An asparagine stood out at this site on the target, an HPt domain-containing protein from unclassified Acidobacteriota. Three residues of the starting design, an 80-residue minibinder, formed backbone hydrogen bonds to it.

Target sequence, possibly one domain of the protein: MAKNFIDLEELLERTENDRELMRDLLTIFKEEFPQRHQALREAVKSVNATQVVMEAHALKGMLSNLAAVEAATAVGELERLGRKNETSKFLESLSRFEAIAKELSRQVEACMAEVSG

Starting binder: MMSREELKEKFMELVRKIEAEAKNVSDEIRKGAKRTVAKIMLYGIPTIGYEDEYSDEEFAEAYEKQIGILEKLLKFLKEQ

Structure prediction before any mutation:
């Protein structure tokens, strides 16, 4: 049984049970996350702490507002590392975020199937 | 000056009004309006869980900006 990385009850509450609005939020995430994720990966690989902070901060905001708190916390660690210039820890932190993000993306697809009714 | 709670309630009141008006417009206009609301909820308002990192002034500025956009959108929808 997979751990839930998106809090559907919270997201329904935030959208006042508007399932169409909830679907729109998930659709925007699905469309935009790959580009933001790739930008974060490139910043980490180039060891660009300023860019890691910027990209991680943007992802943290999106994920928090989507009620994906664990993913937001994980990418927030990358933001923290970038602000402290602890660049030697970037790859390990990115790996932890990516494991969560992979499962989150799978769960978003499942959620979109449920709210399409 | 509006409190944080008043700003949040005004924001959601506009969201509800936009959703109601969107039922009366073409599919193209409705989809565009609903997508605008969704983007604002994801990117435009203070980040949930991090609201304590905003001063009251920063919080109000962020919400007031989005409220202004929603007010213009609502007016646009009512004119269709």
């Amino acid at each position: 049984m997979a751990k839930n990385f998106i809090d559907l009850e919270e997201l329904l509450e935030r959208t006042e049970n508007d399932r169409e609005l909830m679907r729109d939020l998930l659709t925007i995430f699905k469309e935009e996350f790959p580009q933001r994720h790739q930008a974060l990966r490139e910043a980490v690989k180039s060891v660009n702490a300023t860019q890691v902070v910027m990209e991680a901060h943007a992802l943290k905001g999106m994920l928090s507002n989507l009620a994906a708190v664990e993913a937001a916390t994980a990418v927030g660690e990358l933001e923290r590392l970038g602000r402290k210039n602890e660049t030697s820890k970037f790859l390990e932190s990115l790996s932890r975020f990516e494991a969560i993000a992979k499962e989150l993306s799978r769960q978003v697809e499942a959620c979109m199937a449920e709210v399409s009714g | 000056m509006m409190s944080r709670e008043e700003l949040k309630e005004k924001f959601m009141e506009l969201v509800r009004k936009i959703e109601a008006e969107a039922k009366n417009v073409s599919d193209e206009i409705r989809k565009g309006a609903k997508r605008t609301v969704a983007k604002i909820m994801l990117y435009g308002i203070p980040t949930i869980g991090y609201e304590d990192e905003y001063s009251d002034e920063e919080f109000a500025e962020a919400y007031e900006k989005q409220i202004g956009i929603l007010e213009k959108l609502l007016k646009f929808l009512k004119e269709q």

Every structure and every effect on binding described here was computed rather than measured.

That asparagine was target N65, and its partners were binder M41, L42 and I48. The binder's second helix lay across a hydrophobic patch formed by target L21, L25, I28, M62 and L66, while its first helix faced the acidic target residues E16 and D18. A binder loop reached target R14 and K60. Each mutation was made on the current lead, initially the starting design.

## Design 1: R16→S

Against the current lead, R16→S lost on predicted affinity. In the binder's first helix, R16 had formed a salt bridge with target E16. Serine, short and uncharged, kept no lasting contact, and binder K34 also stopped packing against target E20. The missing charge pair probably explained the loss.

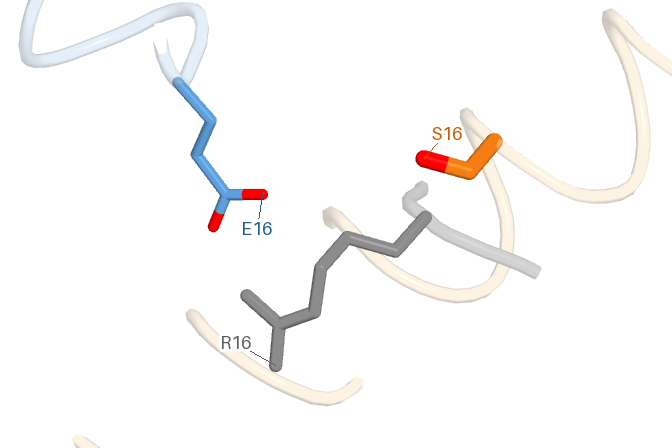
R16→S beside target E16, with the old side chain gray, the new one orange and the target blue. These views use one predicted model apiece and draw its polar contacts as dashes; a bond that most other predictions lack is treated as absent in the text.

## Design 2: L42→W

With L42→W built in, the binder was predicted to be a far looser partner. L42, in the second helix, had nestled among target L25, I28, N65 and L66. The variant could not be placed reliably, perhaps because tryptophan's rigid double ring was too large for that space.

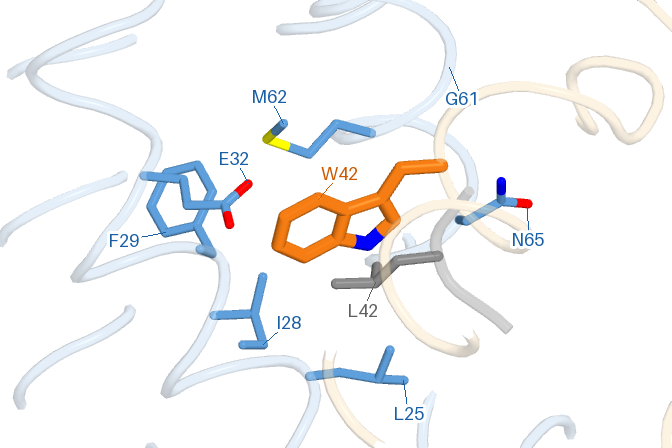
L42→W with target residues including L25, I28, M62 and N65.

## Design 3: A38→I

When A38→I was compared with the current lead, its modelled binding was judged worse. This second-helix alanine had rested on target D24 and L25. Isoleucine added target I28, and binder T47 reached target S64, but binder L42 lost its packing against target N65 and L66. The added bulk may have disturbed the fit one helical turn away.

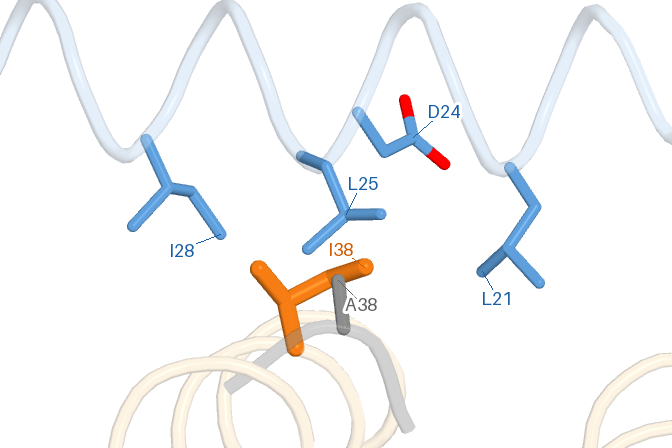
A38→I among target L21, D24, L25 and I28.

## Design 4: L42→G

The prediction marked L42→G as probably a much worse binder. No dependable bound structure emerged. Glycine removed the side chain that had met the target's hydrophobic patch, and its flexibility may also have weakened the helix.

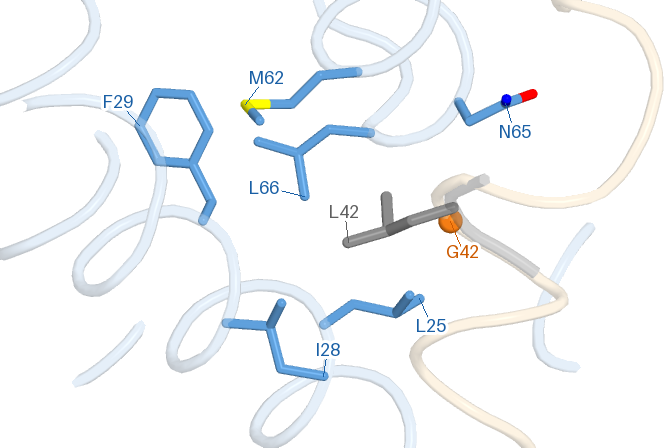
L42→G with target residues including L25, I28, N65 and L66.

## Design 5: I48→M

Judged against the current lead, the computed hold of I48→M was neither firmer nor looser. In the binder's loop, methionine kept isoleucine's packing against target R14 and its backbone hydrogen bond to target N65. It also spread over target E10, S64, N65 and A67, so a broader footprint brought no evident gain.

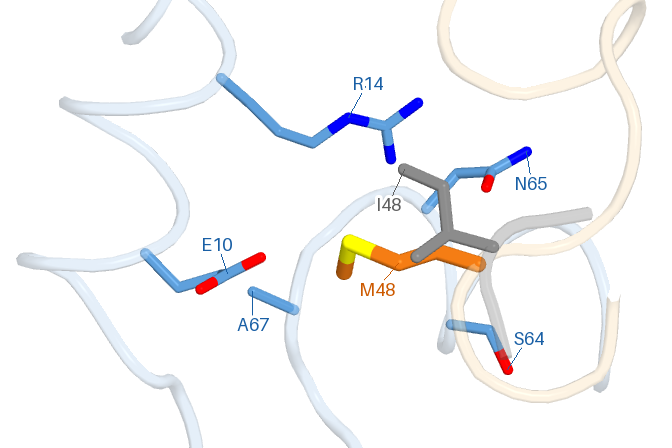
I48→M among target E10, R14, S64, N65 and A67.

## Design 6: L42→T

L42→T roughly tied with the current lead on predicted affinity. Threonine gave up leucine's packing against target L25, N65 and L66, but kept target I28, added target M62 and preserved the backbone hydrogen bond to N65. Its methyl group may have supplied enough nonpolar surface to compensate.

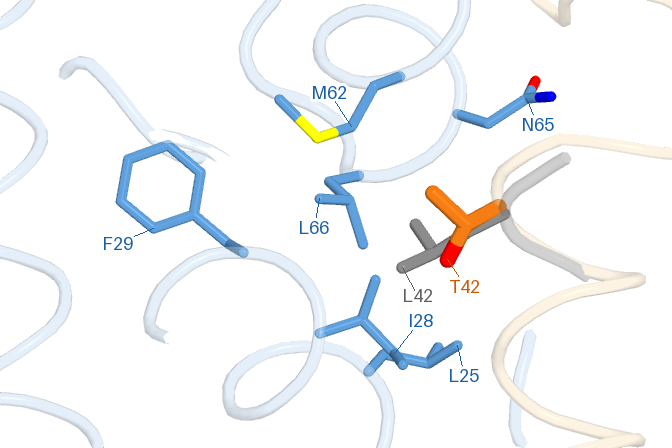
L42→T with target residues including I28, M62 and N65.

## Design 7: L42→Y

The target was expected to find the L42→Y variant a looser partner. Like leucine, tyrosine touched target L25, I28 and L66 and kept the backbone hydrogen bond to target N65. It traded packing against N65 for target M62 and added a hydrogen bond to the backbone of L25. These contacts did not explain the loss, though the ring may have been an awkward fit.

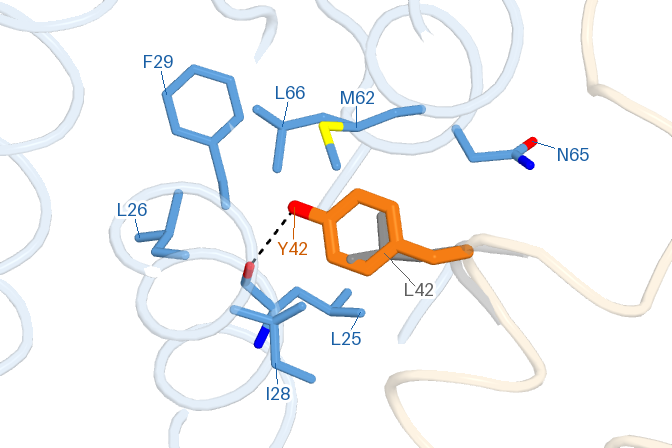
L42→Y with target residues including L25, I28, M62 and L66.

## Design 8: Y43→L

Set against the current lead, Y43→L was judged far better in predicted binding. This second-helix tyrosine had hydrogen-bonded to target E32 and packed against target E32 and M62. Leucine gave up the hydrogen bond but kept both packing partners.

Its neighbors changed too. Binder L42 left target L25 and gained target F29 and M62, while binder I45 formed a new backbone hydrogen bond to target N65. The smaller side chain plausibly let the helix and loop settle more snugly. Y43→L was carried forward as the current lead.

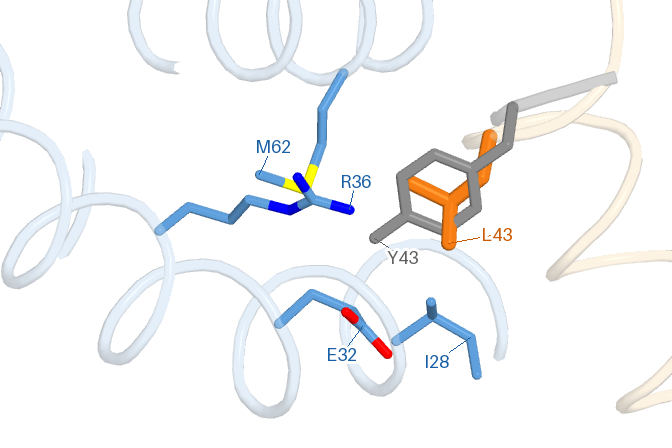
Y43→L among target I28, E32, R36 and M62.

## Design 9: R30→K

By prediction, R30→K was probably a neutral change. In the current lead, this second-helix arginine formed a salt bridge with target E20. Lysine kept the charge but found no stable partner, and binder I48 stopped packing against target N65. Neither contact appeared essential.

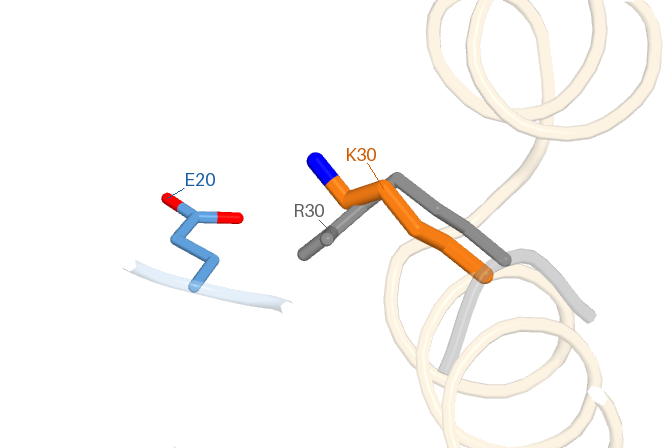
R30→K beside target E20.

## Design 10: I45→L

The modelled hold of I45→L was about as firm as that of the current lead. Isoleucine at this loop position had made a backbone hydrogen bond to target N65, whereas leucine only grazed that residue. This suggested that the bond alone had not accounted for the benefit of Y43→L.

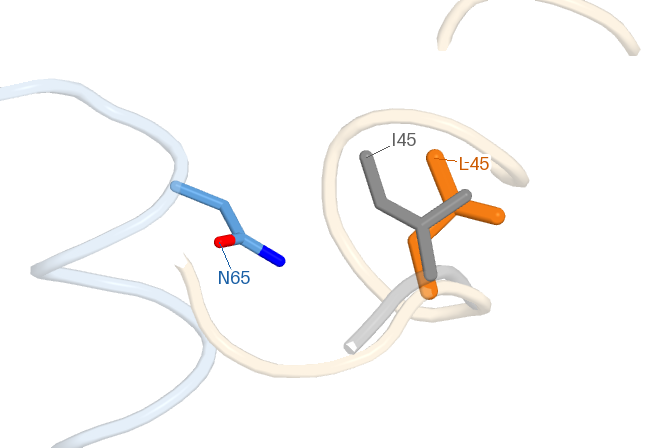
I45→L beside target N65.

## Design 11: I45→T

I45→T lost to the current lead on computed affinity. Threonine exchanged the backbone hydrogen bond to target N65 for a hydrogen bond to target R14, and binder I48 lost its packing against N65. Each N65 contact had been lost separately without clear cost. Losing both may have mattered, or the loop may have needed a larger nonpolar side chain here.

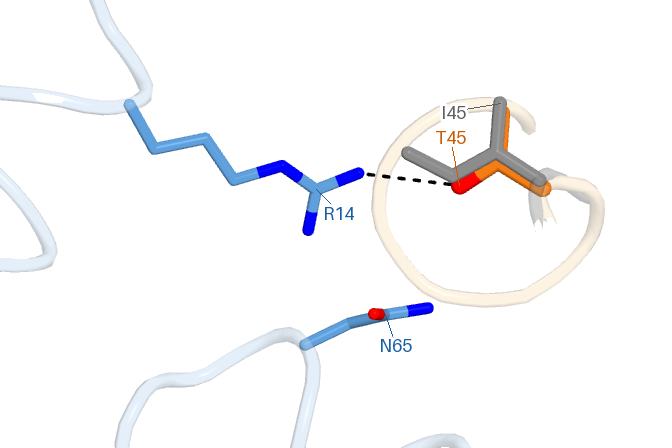
I45→T with target R14 and N65.

## Design 12: A38→Y

Introducing A38→Y was predicted to give the target a far looser partner. Alanine had sat against target D24 and L25, but with tyrosine the binder's placement was uncertain. Taken with A38→I, this suggested a tight gap where the penalty grew with side-chain size.

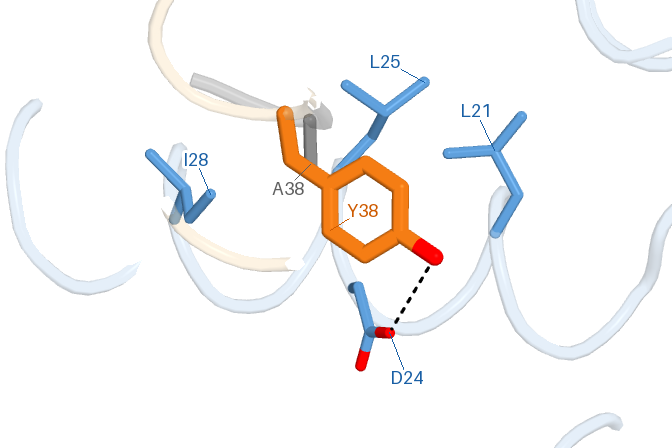
A38→Y with target L21, D24, L25 and I28.

## Design 13: Y50→W

Weighed against the current lead, Y50→W was judged about equivalent in modelled binding. Tryptophan kept this loop tyrosine's contacts with target K60 and S64 and reached target A72, while binder I48 gained a backbone hydrogen bond to S64. Either aromatic ring seemed to serve.

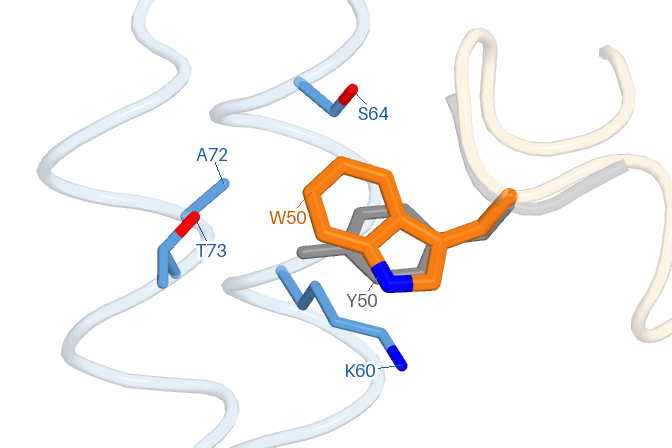
Y50→W among target K60, S64, A72 and T73.

## Design 14: L42→S

The computed verdict on L42→S was that it probably bound much worse. Leucine had packed against target I28, F29, M62, N65 and L66. Serine kept only I28 and the backbone hydrogen bond to N65. Binder K34 lost its salt bridge to target E20, and binder I45 its bond to N65. New contacts, such as binder L43 against target I28, did not compensate.

Serine lacks threonine's methyl group, so too little nonpolar surface was a likely cause, although threonine had been tried only before Y43→L.

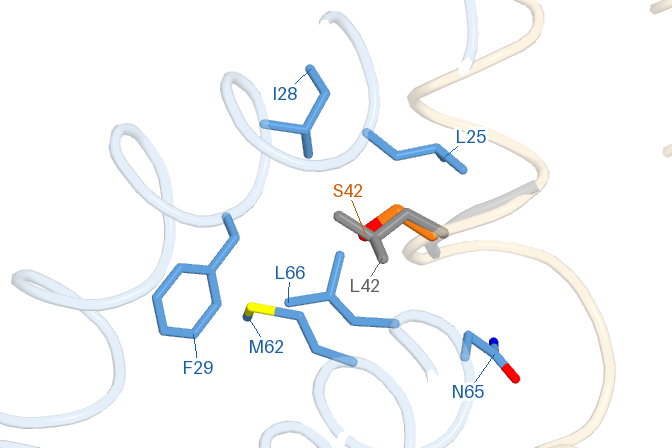
L42→S with target residues including I28, F29, M62 and N65.

## Design 15: E19→H

With E19→H, the predicted hold on the target was neither firmer nor looser. In the binder's first helix, E19 had placed a negative charge near target D18. Histidine hydrogen-bonded to D18 instead and packed against target L21. The contacts did not explain why this friendlier chemistry brought no gain.

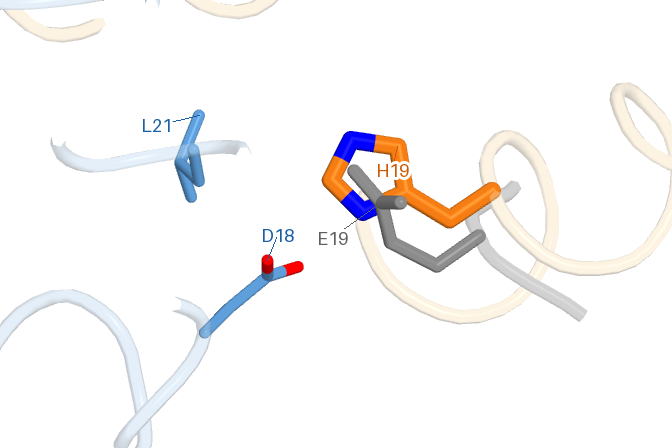
E19→H with target D18 and L21.

## Design 16: L42→D

Against the current lead, L42→D lost heavily on predicted affinity. No trustworthy arrangement of the complex was found. Putting a carboxylate where leucine had met target I28, F29, M62 and L66 would probably strip water from a charge while offering little in return.

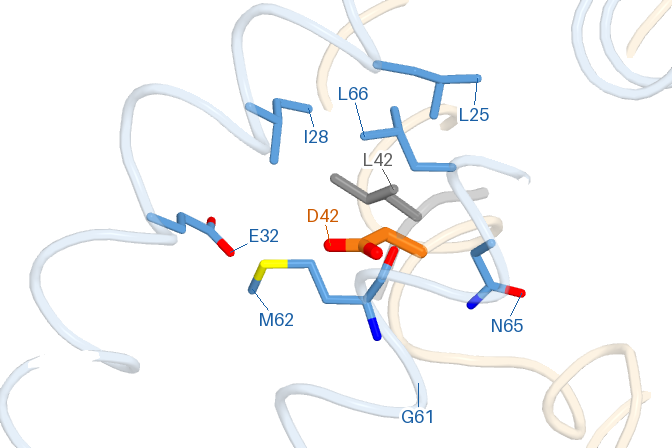
L42→D with target residues including I28, M62, N65 and L66.

## Design 17: E53→D

With E53→D installed, the binder was expected to be an essentially unchanged partner. This loop glutamate had formed a salt bridge with target K60. Aspartate, one carbon shorter, made no persistent contact, suggesting that the bridge contributed little.

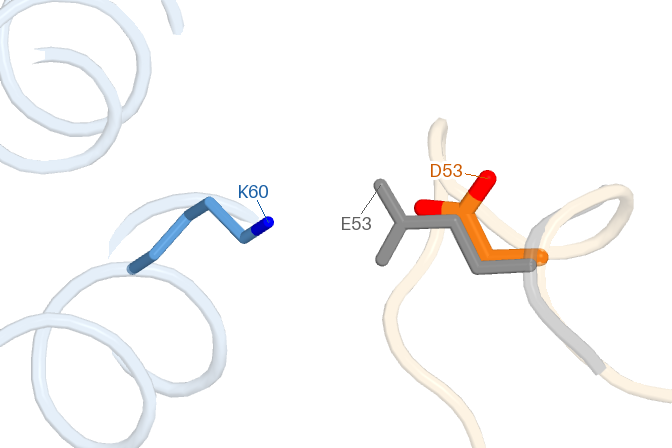
E53→D beside target K60.

## Design 18: E19→D

Compared with the current lead, E19→D was judged better in predicted binding. Like glutamate, aspartate left a negative charge near target D18, and binder K34 lost its salt bridge to target E20. In the resulting model K34 paired with target D18. The shorter side chain may have suited this cluster of charges, but the contacts gave no clear explanation. E19→D was carried forward.

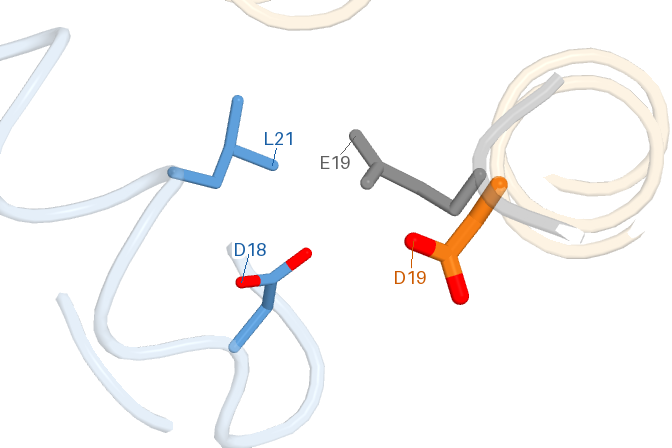
E19→D with target D18 and L21.

## What the predictions favored

The best design overall was Y43→L + E19→D. It had a confidently modelled interface and was predicted to bind far better than the start.

Final binder: MMSREELKEKFMELVRKIDAEAKNVSDEIRKGAKRTVAKIMLLGIPTIGYEDEYSDEEFAEAYEKQIGILEKLLKFLKEQ

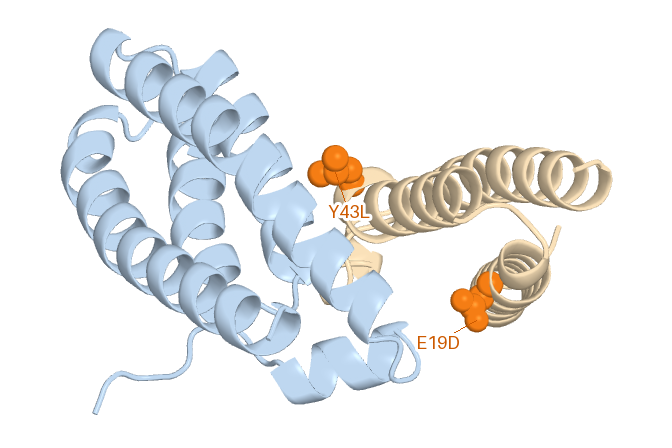
The final complex, with the target pale blue, the binder pale orange and the side chains of Y43→L + E19→D as orange spheres.

The predictions favored a closely fitted second helix over the target's hydrophobic patch. Binder position 38 did best with alanine, and position 43 preferred leucine to tyrosine despite losing a hydrogen bond. Position 42 called for a medium-sized side chain with nonpolar surface: leucine, or threonine in the one setting tried. Around this core, binder M41, L42, I45 and I48 made backbone hydrogen bonds to target N65.

Farther out, the models favored arginine at binder position 16, opposite target E16, along with aspartate at 19 and isoleucine or leucine at 45. Binder positions 30, 48, 50 and 53 each tolerated a similar side chain. The changes to avoid in the binder were added bulk at 38, serine at 16, threonine at 45, and tiny, acidic or aromatic residues at 42.